The target, a regulatory protein from Eubacteriales, posed a mixed chemical problem: its site combined exposed strand backbone, which needs hydrogen-bond partners, with hydrophobic side chains and charged loops. The binder was an antibody Fv.

Target sequence: MSNDRKNKFVSIGYGNVVNSDRVLAVLSVSGHAAQRRLKIAEEQGKLIDGTCGRKTRAIIVLDQDGCVLTTGLNAQTLTDRLNGENTDDE

Starting design: VH: EVQLQQSGGELAKPGASVKMSCKSSGYTYDFAVIHWAKQAAGAGLEWIGYITTNGVVMAYNAAFKGKATLAADKSSSTAYMAAAALTSEDSAVYYCARTDHYYTTYWGQGTTLTVSS VL: DVLMTQAPLTLPVSLGDQASISCRSSQALLNDIFGNLLEWYLQKPGQSPALLIYKASNRASGVPDRFSGSGSGTDFTLKISRVEAEDLGVYYCFQSLHNPPTFGGGTKLEIK

Backbone model:
Amino acid sequence: MSNDRKNKFVSIGYGNVVNSDRVLAVLSVSGHAAQRRLKIAEEQGKLIDGTCGRKTRAIIVLDQDGCVLTTGLNAQTLTDRLNGENTDDE
Amino acid sequence: EVQLQQSGGELAKPGASVKMSCKSSGYTYDFAVIHWAKQAAGAGLEWIGYITTNGVVMAYNAAFKGKATLAADKSSSTAYMAAAALTSEDSAVYYCARTDHYYTTYWGQGTTLTVSS
Amino acid sequence: DVLMTQAPLTLPVSLGDQASISCRSSQALLNDIFGNLLEWYLQKPGQSPALLIYKASNRASGVPDRFSGSGSGTDFTLKISRVEAEDLGVYYCFQSLHNPPTFGGGTKLEIK
């Protein structure tokens, strides 16, 4: 497994964590690119729900096989967490 | 056709740790979600957590944080659950379940853990 | 945690009867992307649970058409049009929208 130099798994809200080394992109859900990726990932069974019933605000594109993870966090908050900045959320 | 084979039953003493495995076979798509659940004798089912088969995404039931640790090895098609600081309340059958891209969920046969003094 | 309340807790039937099991969730299970994330499982004695219904109303592969699921939001129903001996066991509803995912307490379908 990877070293402990940075937190490998980062909270994306509501009890879900993601390996930050495997995140390719964070996209706002309102964009056309995010909507297209959501639809394709859902159809291929590669969509993981990280919203826990909240409104989807962003998606996380993983570096493997078109996997996409939804989140109720906005794209900026999530980007800050992946960069090791904001820790005051759940 | 999809099959999940869980590791054999465990007998443990209080305070010990155990590690169980869940090996998948017969699938056509290697990405899936592996769930773990606990069923104590005479009780219903309690969800522990999930991990994706590539090990990238996971979640825990808050009740099992610190108790259970999940891992996945994509190359061997095997997911793992470790349980630490065992007490008699941890005695149960533990199941893994695989949910594929067709929303079909397949269950392993269960691993019985017995914690005794 | 989302409470999943099943009724009845025990359902005695004669073979050939219609059976109906309800499941009520303390929070809505409808998601804007995933639909109703409610599943039904049957656990026969000494066996693992087996999936019957996913997304509230879709039969899993190989499940006989005498099983049907319905409902949306917080109220869900599993119906068996004609109970057969192989249908006996404990039925669980399960929600996977809210963390933690939670099971209902179970409904035991048994012979009168």
């Amino acid at each position: 497994m990877s070293n402990d130099r940075k937190n490998k798994f980062v909270s994306i809200g509501y009890g879900n964590v993601v390996n930050s080394d495997r995140v390719l992109a964070v996209l706002s859900v309102s964009g056309h690119a995010a909507q297209r990726r959501l639809k394709i990932a859902e159809e291929q069974g590669k969509l993981i729900d990280g919203t826990c019933g909240r409104k989807t605000r962003a998606i996380i594109v993983l570096d493997q096989d078109g996997c996409v993870l939804t989140t109720g966090l906005n794209a900026q908050t999530l980007t800050d967490r992946l960069n090791g900045e904001n820790t005051d959320d759940e | 056709e999809v099959q999940l084979q869980q590791s054999g039953g465990e007998l443990a003493k209080p305070g010990a740790s155990v590690k169980m495995s869940c090996k998948s076979s017969g699938y056509t798509y290697d990405f899936a979600v592996i769930h773990w659940a606990k069923q104590a004798a005479g009780a219903g089912l309690e969800w522990i957590g999930y991990i994706t088969t590539n090990g990238v995404v996971m979640a825990y039931n808050a009740a099992f944080k610190g108790k259970a640790t999940l891992a996945a090895d994509k190359s061997s098609s095997t997911a793992y659950m470790a349980a630490a600081a065992l007490t008699s309340e941890d005695s149960a059958v533990y199941y893994c379940a695989r949910t594929d891209h067709y929303y079909t969920t397949y269950w392993g046969q269960g691993t019985t853990l017995t914690v005794s003094s | 945690d989302v409470l999943m309340t099943q009724a009845p807790l025990t359902l005695p039937v004669s073979l050939g009867d219609q059976a109906s099991i309800s499941c009520r969730s303390s929070q809505a299970l409808l998601n804007d992307i995933f639909g109703n994330l409610l599943e039904w499982y049957l656990q026969k004695p000494g066996q693992s649970p087996a999936l019957l219904i996913y997304k509230a109303s879709n039969r899993a592969s190989g499940v006989p058409d005498r099983f049907s699921g319905s409902g949306s939001g917080t109220d869900f129903t599993l119906k068996i049009s004609r109970v057969e001996a192989e249908d006996l066991g404990v039925y669980y509803c399960f929600q996977s929208l809210h963390n933690p995912p939670t099971f209902g307490g179970g409904t035991k379908l048994e012979i009168k």

All structures and outcomes were computational predictions, untested by experiment. Binder residues are labelled heavy or light and numbered sequentially along each chain; all others belong to the target.

At the start, heavy Val56 and Met58 in CDR-H2 paired their backbones with target Asn19 and Val17. Heavy Phe31 and Val57 lay against target Ile48, while light Phe34 covered target Leu47 and Asp49. Each mutant was built from the best design so far and compared with it.

Relative to the start, heavy Y50F and N54K with light D32P and F34G made a far poorer predicted binder. No reliable pose emerged. The mutations removed the heavy Tyr50 hydroxyl, the likely partner of target Asn16, and the light Phe34 ring, but their effects could not be separated.

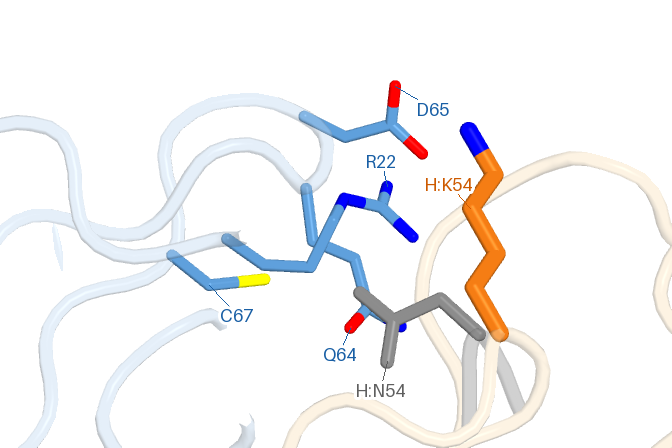
Heavy N54K near target Arg22, Gln64, Asp65 and Cys67, with the old side chain gray, the new one orange and target residues blue. In every panel, a dashed line is a polar contact in that particular model; the text follows the consensus of the predictions, so the two can differ.

The heavy F31Y and V57I mutant was predicted to bind much more weakly than the start and could not be placed with confidence. Both original residues touched target Ile48, so an added hydroxyl or methyl group may have crowded this hydrophobic patch.

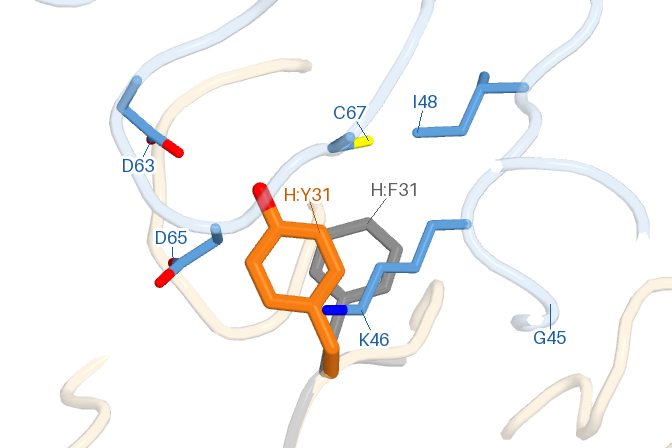
Heavy F31Y beside target Lys46, Ile48, Asp65 and Cys67.

Heavy T52I signalled a possible large loss of predicted affinity. This CDR-H2 threonine had only grazed target Ile48, yet isoleucine left no dependable pose. So slight a contact did not explain the result; the hydroxyl may have supported the loop's shape.

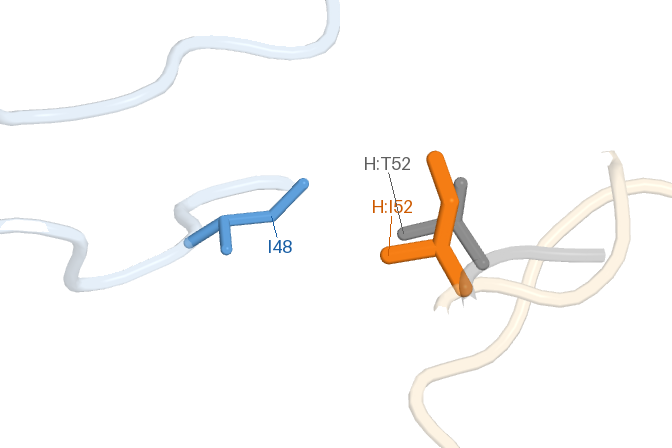
Heavy T52I beside target Ile48.

Heavy V56N with light N31H was computed to be far worse than the start, with its placement uncertain. Heavy Val56 had rested against target Arg22 and Leu62, a surface that may have suited polar asparagine poorly. Light Asn31 had only brushed target Asp49 and Thr51.

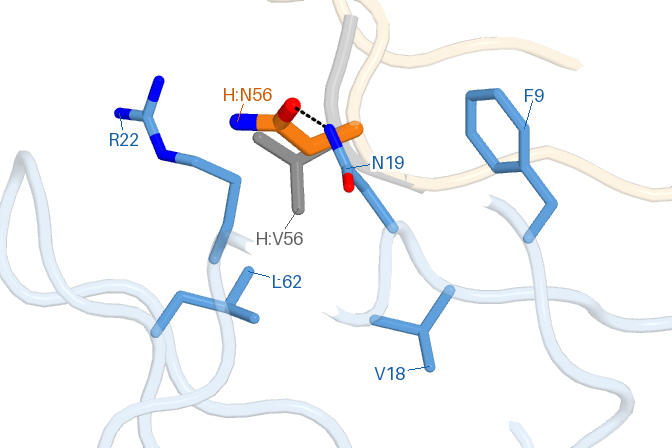
Heavy V56N among target Asn19, Arg22 and Leu62.

Heavy V56P with light N31G probably impaired modelled binding severely, again leaving no credible pose. Proline lacks an amide hydrogen and restricts the backbone, so it plausibly disrupted pairing with target Asn19, although the glycine could also have loosened CDR-L1.

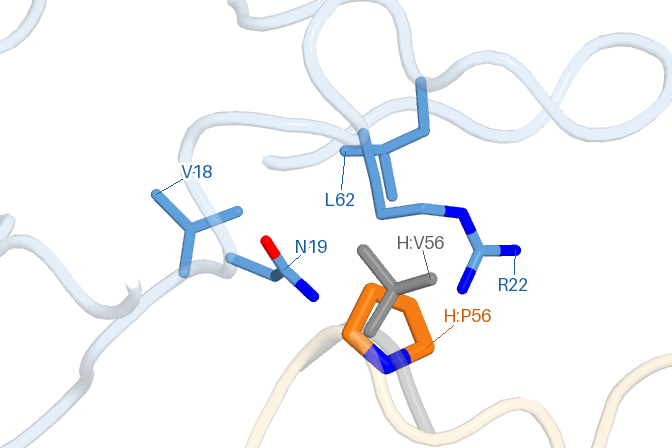
Heavy V56P near target Val18, Asn19, Arg22 and Leu62.

Compared with the start, heavy G55W and H101Y with light H98F and N99W made a poorer predicted binder. Heavy Trp55 gained packing against target Phe9, and light Trp99 against target Tyr14 and Cys52, while heavy Tyr101 kept the histidine's partners. However, light Phe98 lost the hydrogen bond to the target Cys52 backbone, and heavy Lys74 lost its salt bridge to target Asp65. The added aromatic surface apparently did not compensate.

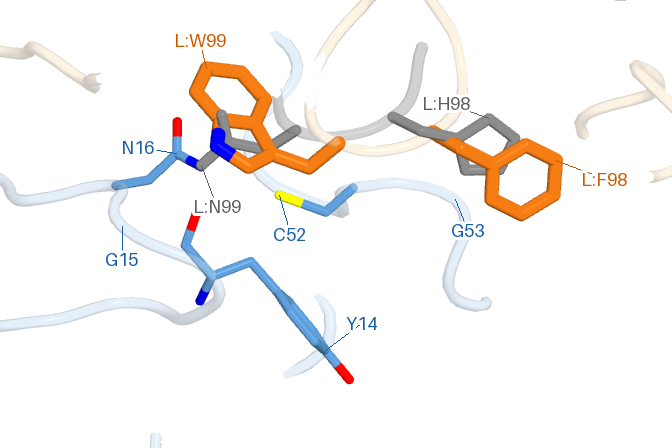
Light N99W and H98F near target Tyr14, Cys52 and Gly53.

The heavy V56I and light H98Y mutant was predicted to bind more tightly than the start and became the best design so far. Heavy Ile56 preserved the backbone pairing and valine's packing while also reaching target Gln64, as might suit a longer side chain that remains β-branched. Light Tyr98 exchanged a hydrogen bond for packing against target Cys52 and Gly53. Elsewhere, target Asp65 gained contact with heavy Phe31 and a hydrogen bond from heavy Asn54, and light Asp32 bonded to the target Thr56 backbone. Neither mutation could be credited alone.

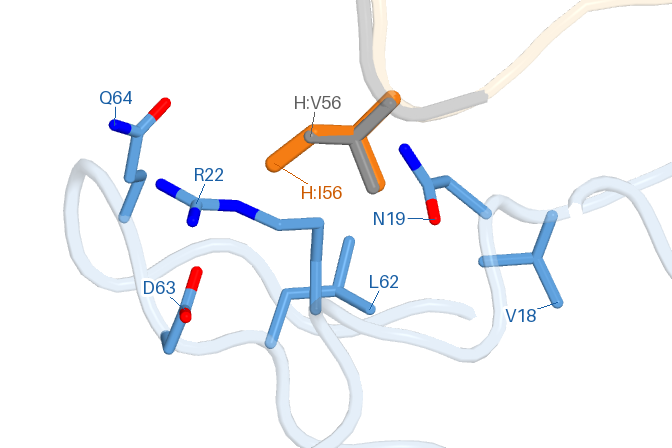
Heavy V56I among target Asn19, Arg22, Leu62 and Gln64.

Heavy N54D pointed to a possible loss of predicted affinity against this new reference. Its hydrogen bond to target Asp65 disappeared, as did that residue's contacts with heavy Phe31 and Lys74. Replacing a neutral donor with a carboxylate probably repelled the acidic target loop.

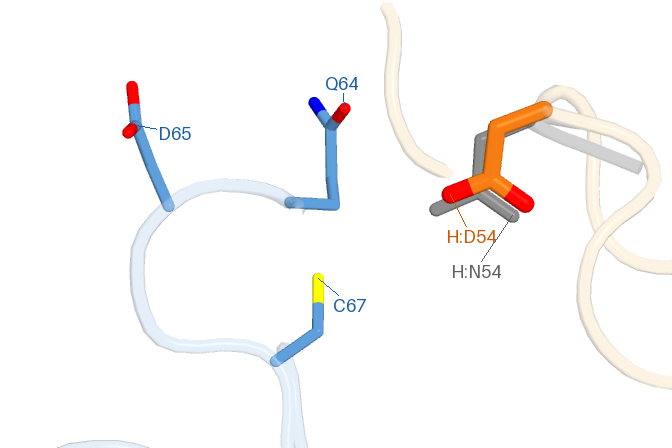
Heavy N54D near target Gln64, Asp65 and Cys67.

Heavy Y50S, G55K and I56P with light I33L came out far worse in prediction than the best design so far. No trustworthy pose remained. Proline again threatened pairing with target Asn19, and serine was probably too short to reach target Asn16.

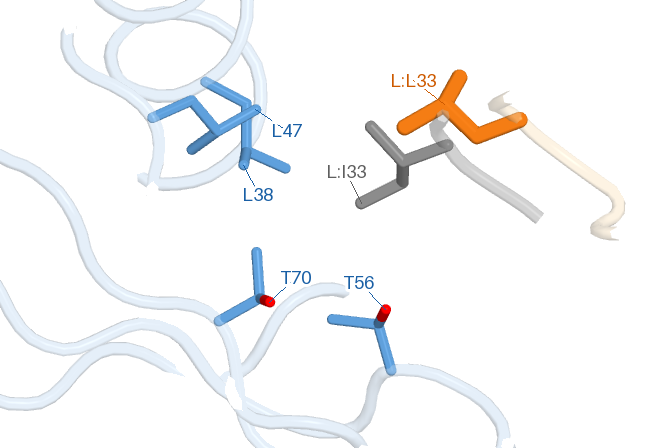
Light I33L, laid onto the earlier design's pose, near target Leu38, Leu47 and Thr56.

Heavy Y102L with light N31H, F34W and P101Q probably improved modelled binding, and all four were carried forward. Light His31 hydrogen-bonded to target Asp49, whereas asparagine had engaged target Thr51. Light Trp34 kept its contacts with target Leu47 and Asp49, perhaps covering them better with its larger ring, and light Ile33 shifted from target Leu38 and Thr56 to Leu47. The other two mutated positions made no persistent target contact before or after, though indirect contributions remained possible.

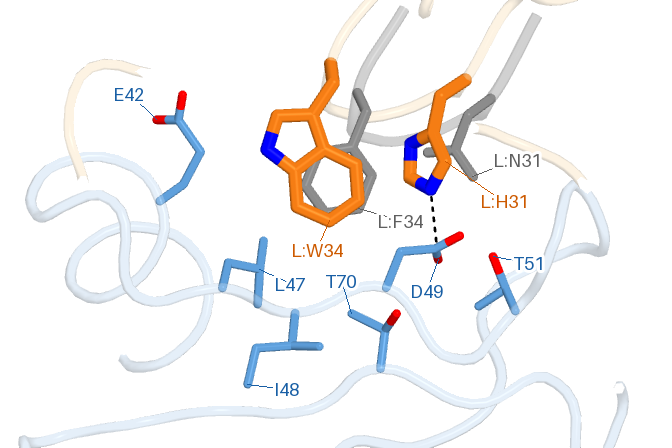
Light F34W and N31H near target Leu47, Asp49 and Thr51.

Relative to the best design so far, light D32M made a better predicted binder and was kept. Aspartate had scarcely reached target Thr56, methionine found no steady partner, and some light-chain packing was lost, so the contacts did not explain the gain. Removing a negative charge from a loop facing target Asp49 may have helped.

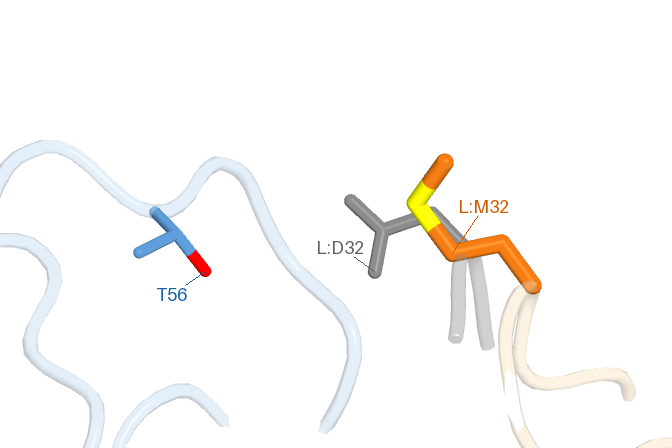
Light D32M near target Thr56.

The light Y98W mutant was expected to bind about as well as the best design so far and was not adopted. Tryptophan retained contact with target Arg54 and added Cys52, while light Asn99 gained a hydrogen bond to target Asn16. Either ring seemed adequate here.

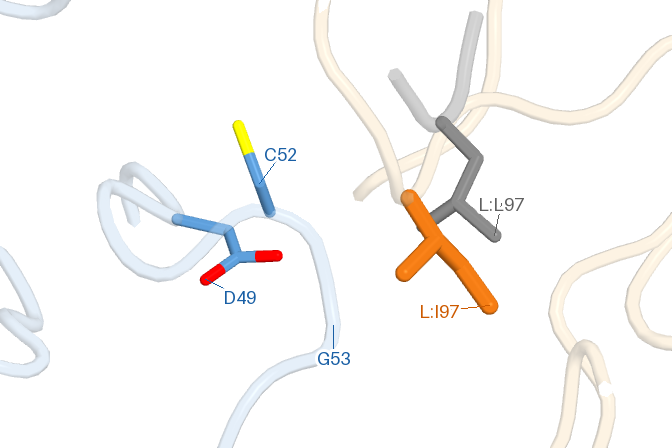
Light L97I near target Asp49, Cys52 and Gly53.

Ahead of that tryptophan mutant in the series, heavy Y50L, T52S and G55L with light L97I had been predicted to bind much more weakly than the same parent. Its pose was unresolved. Leucine could not reproduce the hydrogen bond from heavy Tyr50 to target Asn16, and the packing of heavy Thr52 against target Ile48 and light Leu97 against target Cys52 may also have suffered.

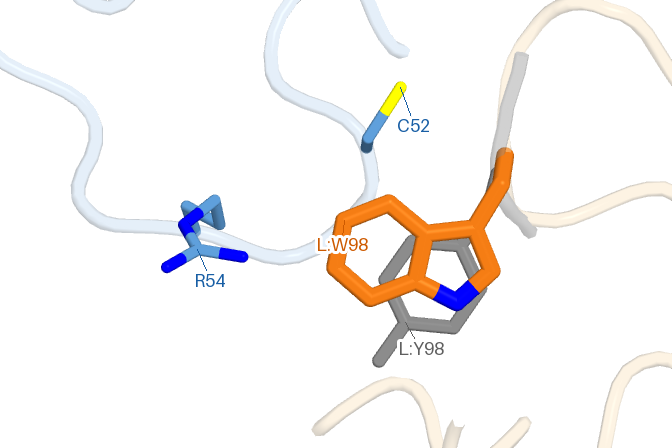
Light Y98W beside target Cys52 and Arg54.

Light I33L was computed to be roughly equivalent to the best design so far, which stayed unchanged. Isoleucine had leaned on target Glu42, whereas leucine only skimmed target Leu47. A new hydrogen bond from light Trp34 to target Glu42 may have offset the loss.

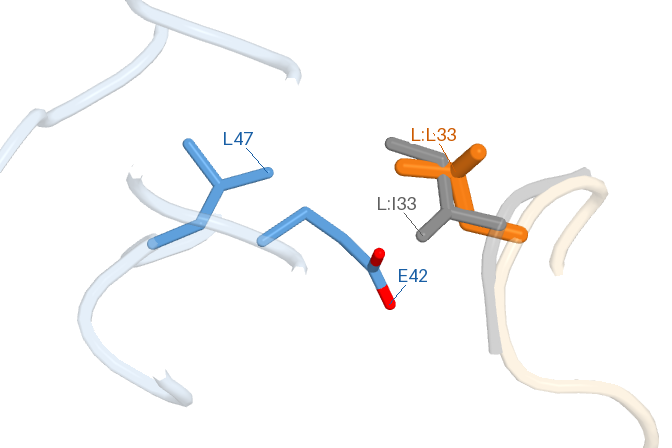
Light I33L near target Glu42 and Leu47.

Heavy I56V and T99V with light M32D and W34F probably impaired modelled binding greatly. Three of these reversed retained mutations, while heavy position 99 had no steady target contact. Heavy Val56 and light Phe34 kept their partners, but packing was lost at target Asp65, Ile48 and Glu42. New hydrogen bonds, including one between light Asp32 and target Thr56, did not rescue the mutant.

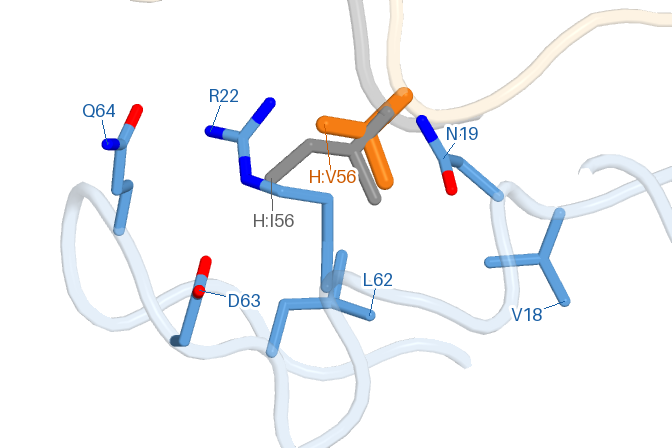
Heavy I56V among target Asn19, Arg22 and Leu62.

Against the best design so far, light L97Y made a far poorer predicted binder. Tyrosine maintained contact with target Cys52 and added Gly53, so the contacts offered no explanation. The bulky ring may have fitted CDR-L3 poorly.

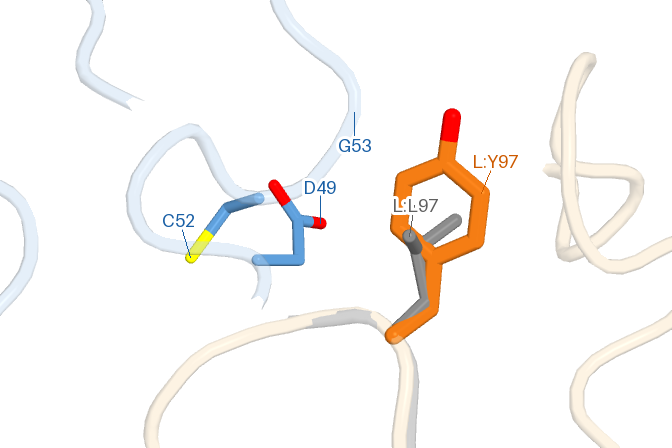
Light L97Y near target Asp49, Cys52 and Gly53.

The heavy F31W and M58F mutant was predicted to bind more weakly than the best design so far. Heavy Phe58 preserved methionine's contacts with target Phe9 and Val17. Heavy Trp31 gained a hydrogen bond to the target Gly45 backbone but left target Asp65, which also lost its bond to heavy Asn54, and heavy Thr52 no longer packed against target Ile48. The larger rings may have displaced their neighbours.

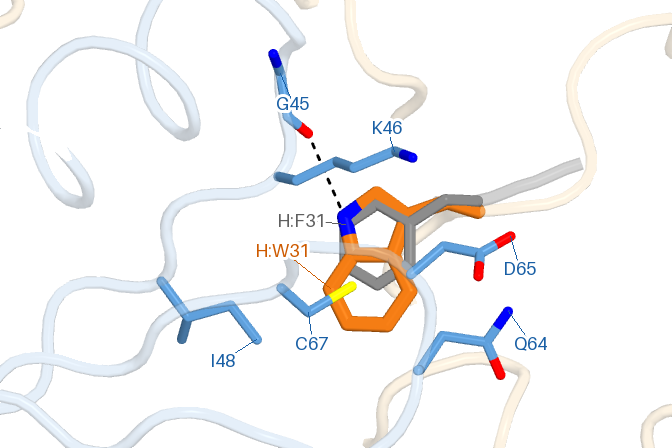
Heavy F31W near target Gly45, Lys46, Ile48 and Asp65.

The best design overall, predicted to be far better than the start, carried heavy V56I and Y102L with light N31H, D32M, F34W, H98Y and P101Q. Its interface was modelled with confidence.

Final design: VH: EVQLQQSGGELAKPGASVKMSCKSSGYTYDFAVIHWAKQAAGAGLEWIGYITTNGIVMAYNAAFKGKATLAADKSSSTAYMAAAALTSEDSAVYYCARTDHLYTTYWGQGTTLTVSS VL: DVLMTQAPLTLPVSLGDQASISCRSSQALLHMIWGNLLEWYLQKPGQSPALLIYKASNRASGVPDRFSGSGSGTDFTLKISRVEAEDLGVYYCFQSLYNPQTFGGGTKLEIK

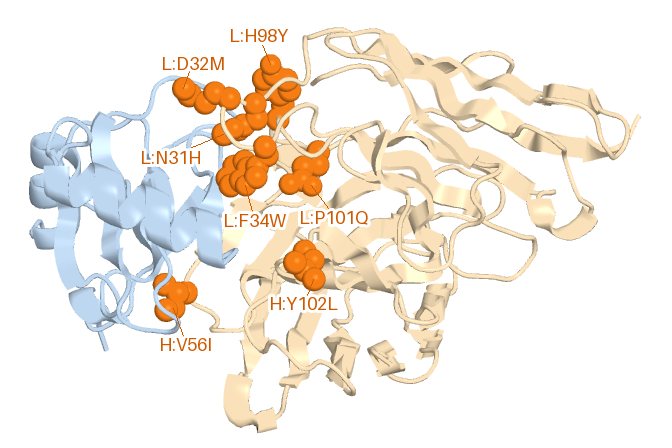
The final complex, with the target pale blue, the binder pale orange and side chains that differ from the start as orange spheres.

The predictions favored a CDR-H2 backbone paired with target Val17 and Asn19 through heavy Met58 and a branched, hydrophobic heavy Ile56. Around it, they favored heavy Phe31 and Thr52 against target Ile48, heavy Tyr50 bonded to target Asn16, and neutral heavy Asn54 with basic heavy Lys74 at target Asp65. The preferred light chain combined His31 and Trp34 at target Asp49 with uncharged light Met32, light Leu97 at target Cys52 and an aromatic ring at light position 98, although several of these preferences rested on combined mutations. The predictions argued against acids at heavy 54 or light 32, isoleucine at heavy 52 and tyrosine at light 97. Less directly, they disfavored proline or asparagine at heavy 56, larger side chains at heavy 31 and replacement of heavy Tyr50.